The target is a DUF424 family protein from a Candidatus Woesearchaeota archaeon.

Target sequence, possibly one domain of the protein: MNFIVAQKQGPHGIILIVTDKDLIGHLFSEGNKQLDLTKEFYHGEEKNKEQVKSILGQAQHLHVTGKHAVALGIEQNLIDPKRILWVQQVPHAEVVME

Starting nanobody (VHH), numbered sequentially along the chain: QVQLQESGGGLVQAGGSLRLSCAASGNISSINAMGWYRQAPGKERELVAGIKSDGSTKYADSVKGRFTISRDNAKNTVYLQMNSLKPEDTAVYYCAVSLSPFPSWEIGFEYWGQGTQVTVSS

Computed backbone of the complex, before any changes:
Amino acid sequence: MNFIVAQKQGPHGIILIVTDKDLIGHLFSEGNKQLDLTKEFYHGEEKNKEQVKSILGQAQHLHVTGKHAVALGIEQNLIDPKRILWVQQVPHAEVVME
Amino acid sequence: QVQLQESGGGLVQAGGSLRLSCAASGNISSINAMGWYRQAPGKERELVAGIKSDGSTKYADSVKGRFTISRDNAKNTVYLQMNSLKPEDTAVYYCAVSLSPFPSWEIGFEYWGQGTQVTVSS
């Protein structure tokens, strides 16, 4: 599975945004919940799993969206499974790293 | 999870005032931003006003000086005071909240109310 990865400079350091490639450009809405992946915030470069793993440690703020991106974050012990937002079976999580 | 209940919409004559309320319930200690969006027929939804937990606010240019957003933490409620209303303010108004640790006006909000109609007659 390939990801779309954006890297942005935030007030506390690097924001790394990792999204399952097939989700980019879609709006997900379910009941009172929404994930809007049409936003330019999510636009970035295509990277494979190993490329993403090599850069996760640089981030101070991580956005992961999609089953594979969130699973990678859990695999790396960065994501609390109890704090995942689910919209139309699409998981999303944010984490602030030290 | 967060539940949102809007109130205060209705019909008002131009020049009049309305106060919208949105009560939040559920895991409200993680709400880091609250705001109001509106959508008029045939138009895209737009941010009207927002307030973050750090006290910062944002207003659409079209409502500056007329609308005021405020938050009552004891009641877990956000308000939109709308003064000097114009027919152009007619829209469905939506309350929205974000649980993001770093909320941004650019990313949008994750939880939404069902909307309340505001109609301003000439």
């Amino acid at each position: 599975m390939n990801f779309i990865v954006a890297q942005k400079q935030g007030p506390h350091g690097i924001i790394l945004i990792v999204t399952d490639k097939d989700l980019i450009g879609h709006l997900f809405s379910e009941g009172n919940k929404q994930l809007d992946l049409t936003k330019e915030f999510y636009h970035g470069e295509e990277k494979n799993k190993e490329q993403v793993k090599s850069i996760l440690g640089q981030a101070q703020h991580l956005h992961v969206t999609g089953k594979h991106a969130v699973a990678l974050g859990i695999e790396q012990n960065l994501i609390d499974p109890k704090r995942i937002l689910w919209v139309q079976q699409v998981p999303h999580a944010e984490v602030v790293m030290e | 999870q967060v539940q949102l209940q809007e109130s205060g919409g209705g019909l008002v004559q131009a020049g009049g005032s309305l106060r919208l309320s949105c009560a939040a319930s559920g895991n409200i200690s993680s709400i880091n931003a609250m705001g109001w969006y509106r959508q008029a027929p045939g138009k895209e939804r737009e941010l009207v006003a927002g307030i973050k937990s750090d006290g910062s606010t944002k207003y659409a240019d079209s409502v500056k000086g007329r609308f005021t957003i405020s938050r009552d933490n004891a009641k877990n409620t956000v308000y939109l005071q709308m003064n000097s209303l114009k027919p152009e303010d007619t829209a469905v108004y939506y309350c929205a909240v974000s649980l993001s640790p770093f909320p941004s006006w650019e990313i949008g909000f994750e939880y939404w109310g069902q909307g309340t109609q505001v109609t301003v007659s000439s």

All structures and outcomes here were computed, not measured, with each effect reflecting how a modelled interface was rated.

## Candidate 1

S100D/I107V/F109W, in CDR3, was a poorer predicted binder than the starting design, which served as the first template. Originally S100 hydrogen-bonded to the target's E94, I107 packed against target F41, and F109 grazed target Q34. The candidate could not be placed reliably. An aspartate beside E94 may have been repelled, but the three replacements could not be judged separately.

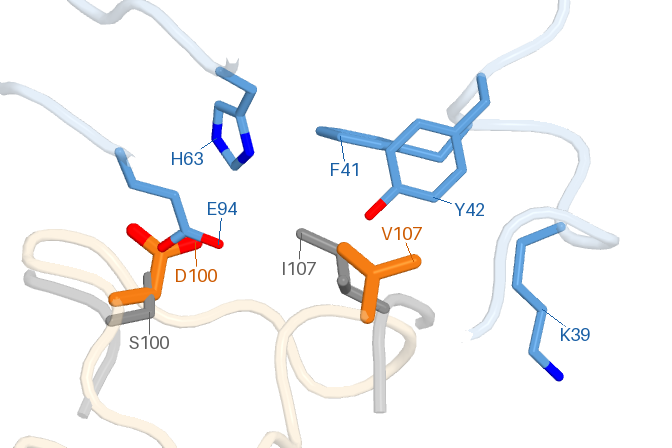
Binder replacements I107V/S100D near target F41, Y42 and E94, with old side chains gray, new ones orange and target residues blue. Dashes in these pictures mark polar contacts in a single prediction; only those that persist from model to model count as bonds in the text.

## Candidate 2

With E110G alone, the modelled interaction got weaker. E110 had paired its backbone with target Q34 and rested on target L85, though its charge lay near target E94. Without that side chain, the binding geometry became uncertain. Glycine can still form backbone hydrogen bonds, so lost packing or added flexibility was the likelier cost.

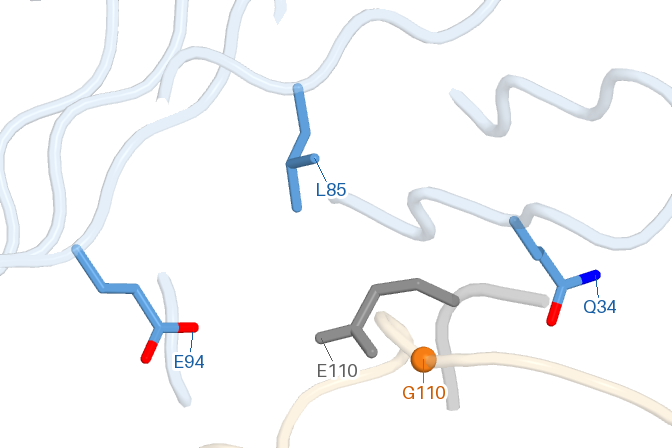
Binder replacement E110G near target Q34, L85 and E94.

## Candidate 3

P101D/F109R came out behind in the prediction. P101 had lain against the target's E94 and V96, while F109 was peripheral. No dependable arrangement emerged. A carboxylate would seem ill suited to an acidic and a nonpolar neighbor, although the arginine may also have contributed.

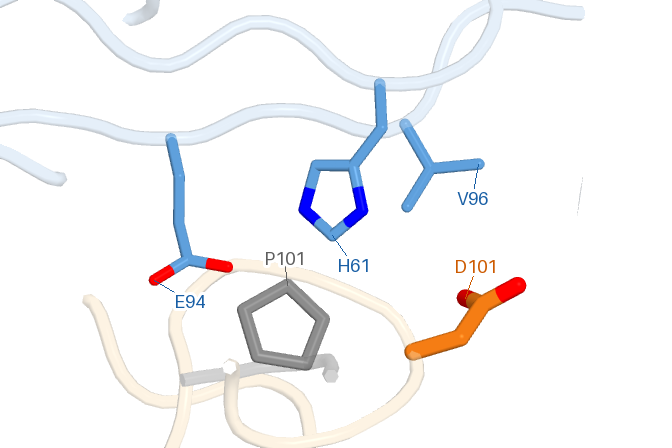
Binder replacement P101D near target H61, E94 and V96.

## Candidate 4

The predicted effect of S100L/E106I was negative, and the starting design remained the template. Leucine lacks the hydroxyl that linked S100 to target E94, a plausible loss given that E106 had only brushed target K39. The modelled complex was too uncertain to confirm this.

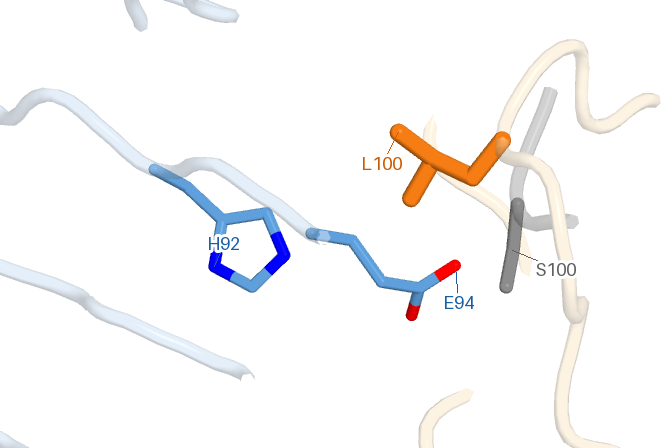
Binder replacement S100L near target H92 and E94.

## Candidate 5

P101R was a better predicted binder and became the template. Arginine kept the packing on target V96, reached target H61, and formed a backbone hydrogen bond to target E94. Proline has no amide hydrogen to donate, so freeing the backbone may have mattered as much as the longer side chain. Elsewhere, binder E110 no longer sat close to the like charge of target E94, and binder F102 left target H12.

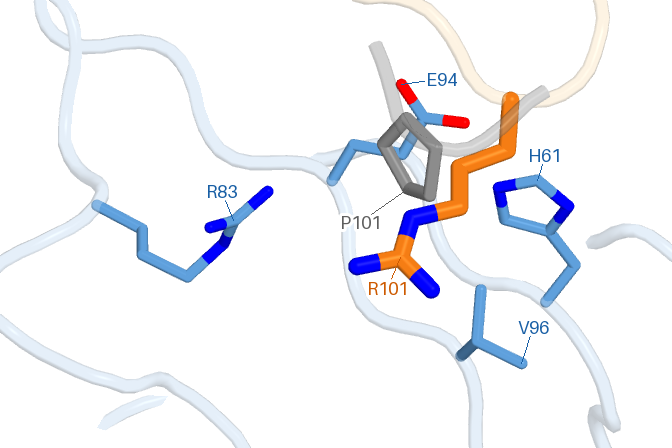
Binder replacement P101R among target H61, R83, E94 and V96.

## Candidate 6

R101Y/E106D left the modelled interaction about the same, so the template was kept. Tyrosine preserved the backbone bond to target E94 and the packing on target H61 and V96, and also leaned on E94. D106 stayed at the fringe, near target K39, E40 and F41. A positive charge at binder position 101 thus appeared dispensable.

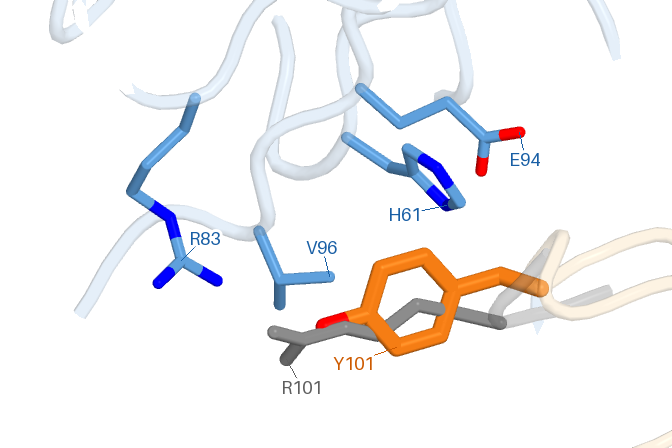
Binder replacement R101Y among target H61, R83, E94 and V96.

## Candidate 7

E106D/F109M came out ahead in the prediction and was carried forward. Before and after, binder residue 106 only skimmed target K39 and F41, and binder residue 109 only skimmed target Q34. Binder F102 regained its packing on target H12, but the contacts at the replaced positions did not explain the gain.

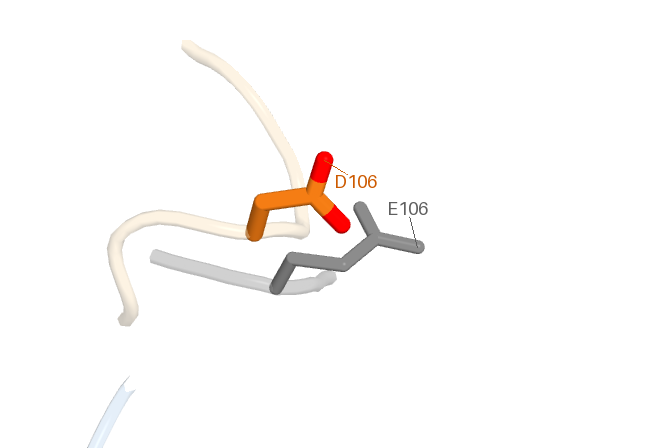
Binder replacement E106D, with no target residue close enough to be drawn.

## Candidate 8

With D54G/E110H, the modelled interaction got stronger, giving a new template. Position 54, in CDR2, had no lasting contact with the target in either form. H110 retained the backbone pairing with target Q34 and the packing on target L85, while binder F102 shifted from target H12 to I15. Histidine offered a packing surface that glycine had lacked, without glutamate's charge, but its contribution could not be separated from that of D54G.

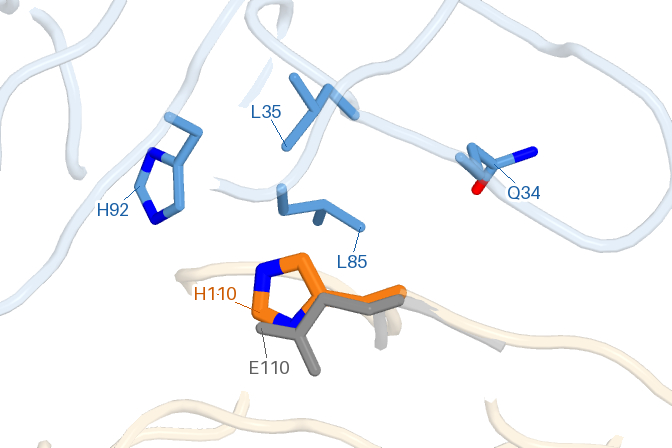
Binder replacement E110H near target Q34, L35, L85 and H92.

## Candidate 9

R101Y/P103D/W105F was a far better predicted binder and took over as the template. Like arginine, Y101 made the backbone bond to target E94 and packed on target V96, but it added packing on E94 and a hydrogen bond to target R83. Binder F102 gained contact with target G10, and binder I107 gained a backbone hydrogen bond to target Y42.

Binder residues 103 and 105 made no steady contact before or after. Since R101Y had brought no net gain in candidate 6, these two replacements, or those adopted in between, may have reshaped the loop so that its contact residues fitted better.

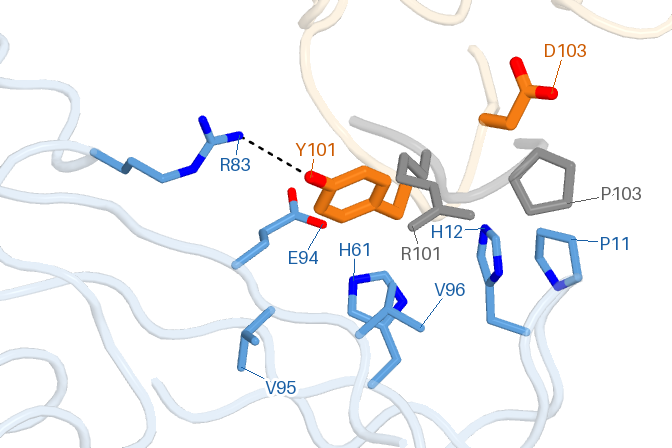
Binder replacements R101Y/P103D near target P11, H12, R83, E94 and V96.

## Candidate 10

S100D/D106I fell far behind in the prediction. D100 hydrogen-bonded to target H63 and H92, but gave up serine's bond to target E94 and pressed a like charge against it. I106 remained marginal. Binder F102 traded target G10 for H61 and a backbone bond to E94, binder I107 lost its bond to target Y42, and binder Y111 left target N32. Charge repulsion may have displaced the loop, outweighing the new hydrogen bonds.

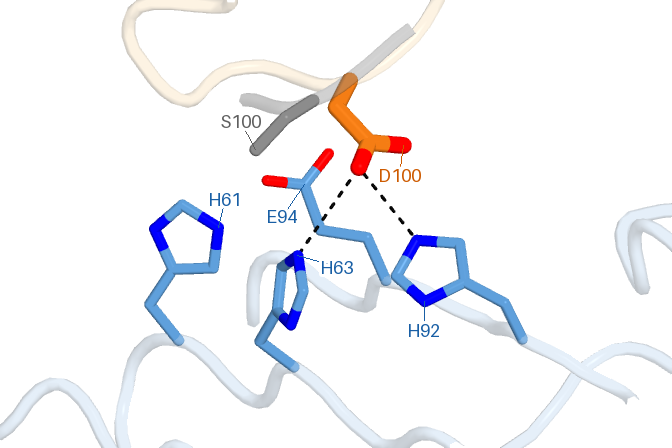
Binder replacement S100D among target H61, H63, H92 and E94.

## Candidate 11

For D106E/I107M/Y111F, the predicted effect was strongly negative. M107 still packed on target F41 and reached H63, but lacked the backbone bond to target Y42. F111 kept target K33 and L85 while losing N32, and E106 stayed peripheral. Binder Y101 also stopped packing on target E94, and binder F102 on target G10. Modest chemical changes seemed together to have loosened the fit at several points.

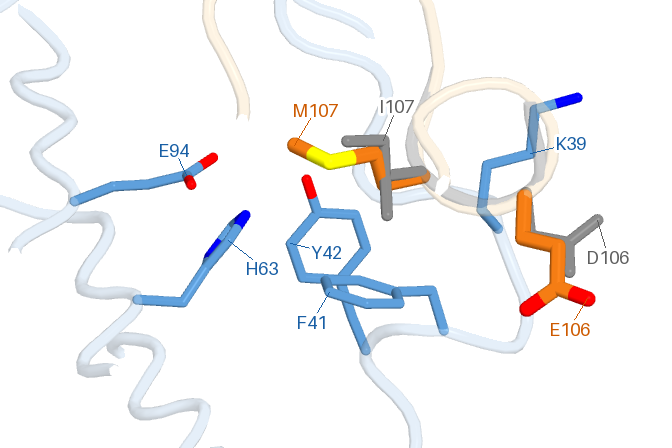
Binder replacements I107M/D106E near target K39, F41, Y42 and H63.

## Candidate 12

The modelled interaction got weaker with D106E/I107V. Valine, branched like isoleucine, kept both the packing on target F41 and the bond to target Y42, and E106 now packed on F41 too. Binder Y101 and F102 gained target H61, with F102 also reaching H63, but the contacts of F102 with target G10 and binder Y111 with target N32 disappeared. Where the loop sat apparently mattered more than added packing.

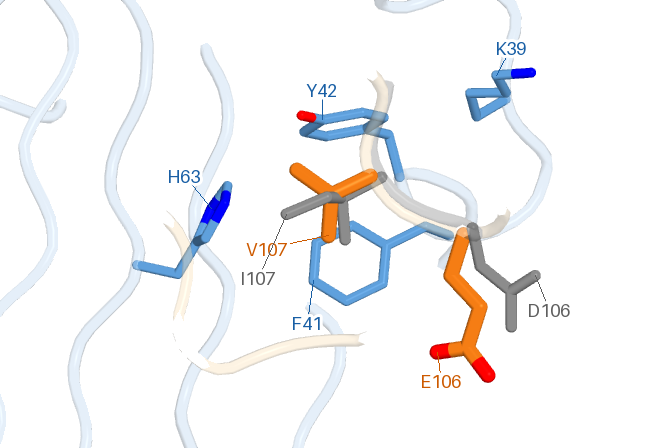
Binder replacements I107V/D106E near target K39, F41, Y42 and H63.

## Candidate 13

F102L/G108R was a much poorer predicted binder. The ring of F102 had lain against the target's G10, P11, I15 and F41, and G108 had just grazed target D36 and K39. The candidate found no convincing placement. Leucine may have covered that largely nonpolar patch less well, or arginine may have disturbed a loop conformation that needed glycine.

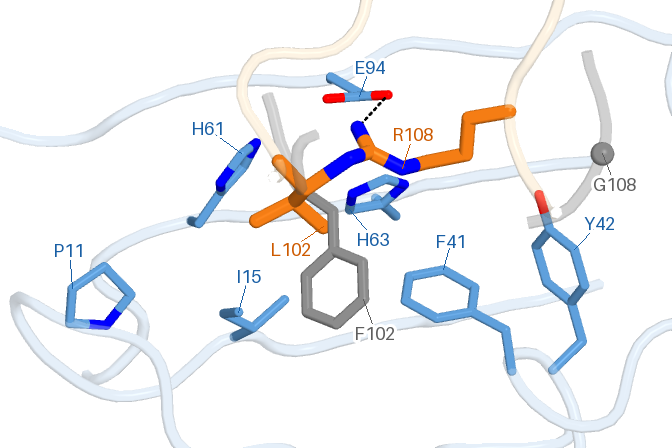
Binder replacements F102L/G108R near target P11, I15, F41 and Y42.

## Candidate 14

S100N/I107L/G108Y came out far behind in the prediction. It altered the serine bonded to target E94, the isoleucine against target F41 and Y42, and the neighboring glycine all at once. With its position on the target unresolved, no single cause could be identified.

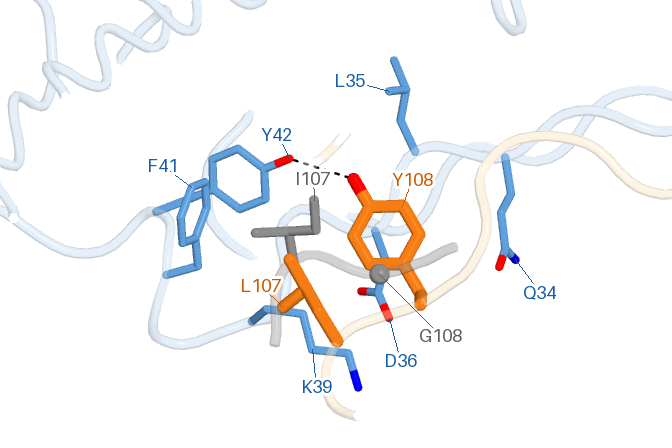
Binder replacements G108Y/I107L near target D36, K39, F41 and Y42.

## Candidate 15

With Y101L/G108Y, the modelled interaction became much weaker. L101 kept the backbone bond to target E94 and packed on target H61 and V96, but lost the packing on E94 and the hydrogen bond to target R83. Y108 packed on target F41 and H63, while binder F102 lost target G10 and binder I107 its bond to target Y42. The added ring may have pushed the loop out of place.

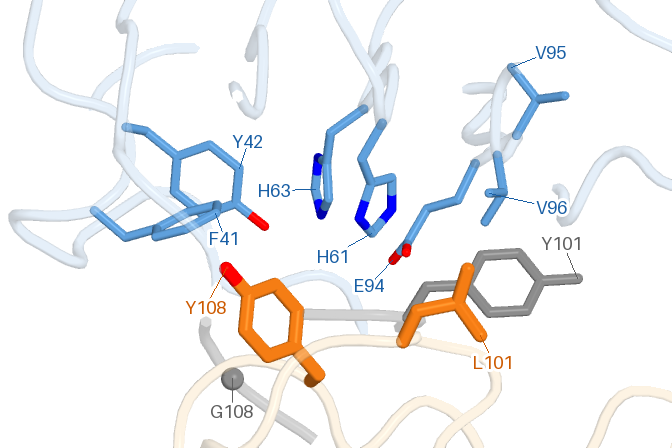
Binder replacements Y101L/G108Y near target F41, H61, H63, E94 and V96.

## Candidate 16

F102M/I107Y had a large negative predicted effect. M102 held on to target I15 and F41 and added H61, but no longer covered G10 and P11. Y107 packed on target F41 and Y42 without the backbone hydrogen bond. Both side chains offered nonpolar surface, suggesting that this patch also required particular shapes.

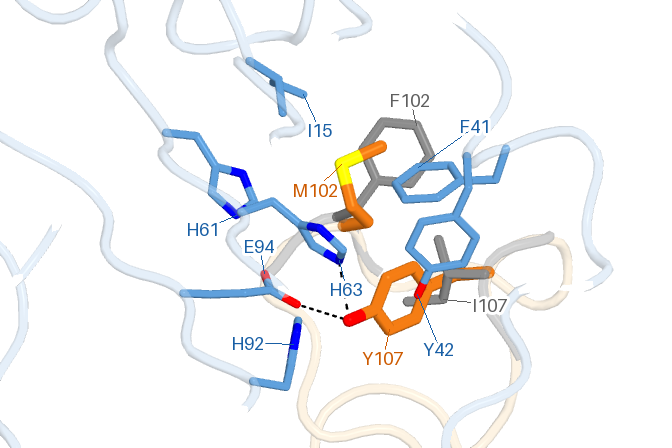
Binder replacements F102M/I107Y near target I15, F41, Y42 and H61.

## What the predictions favor

Candidate 9 was the best design overall, a far better predicted binder than the start, with a confidently modelled interface. It carried D54G/P101Y/P103D/W105F/E106D/F109M/E110H.

Final sequence: QVQLQESGGGLVQAGGSLRLSCAASGNISSINAMGWYRQAPGKERELVAGIKSGGSTKYADSVKGRFTISRDNAKNTVYLQMNSLKPEDTAVYYCAVSLSYFDSFDIGMHYWGQGTQVTVSS

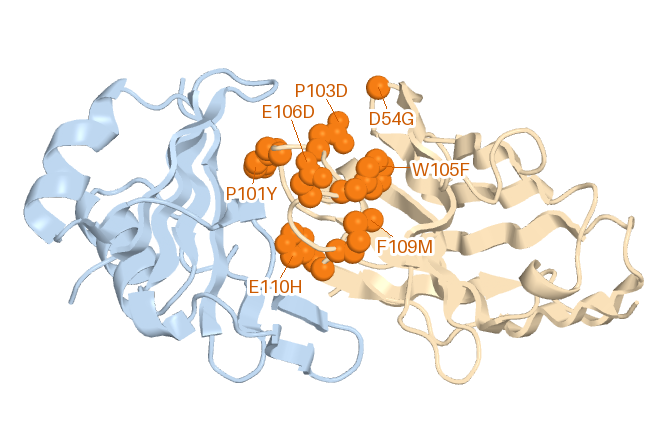
The final complex, with the target pale blue, the binder pale orange and side chains that differ from the start shown as orange spheres.

The predictions favored an interface carried mainly by CDR3. At binder position 100, they preferred a small hydroxyl side chain bonded to target E94. Position 101 suited a residue with a free backbone amide and enough reach to cover target V96, with tyrosine also able to bond to target R83. The target's patch of G10, P11, I15 and F41 was best served by phenylalanine at binder position 102 and isoleucine at 107, whose backbone bonded to target Y42.

Along the target's N32 to Q34, backbone hydrogen bonds came from binder H110 and framework residues V2 and W112. Binder position 110 needed a side chain to rest on target L85, and Y111 covered target N32, K33 and L85.

The predictions disfavored aspartate at binder positions 100 and 101 beside target E94, glycine at 110, bulky residues at 108, and departures from F102 or I107. Apart from the glycine, these lessons rested on combined replacements and remained inferences.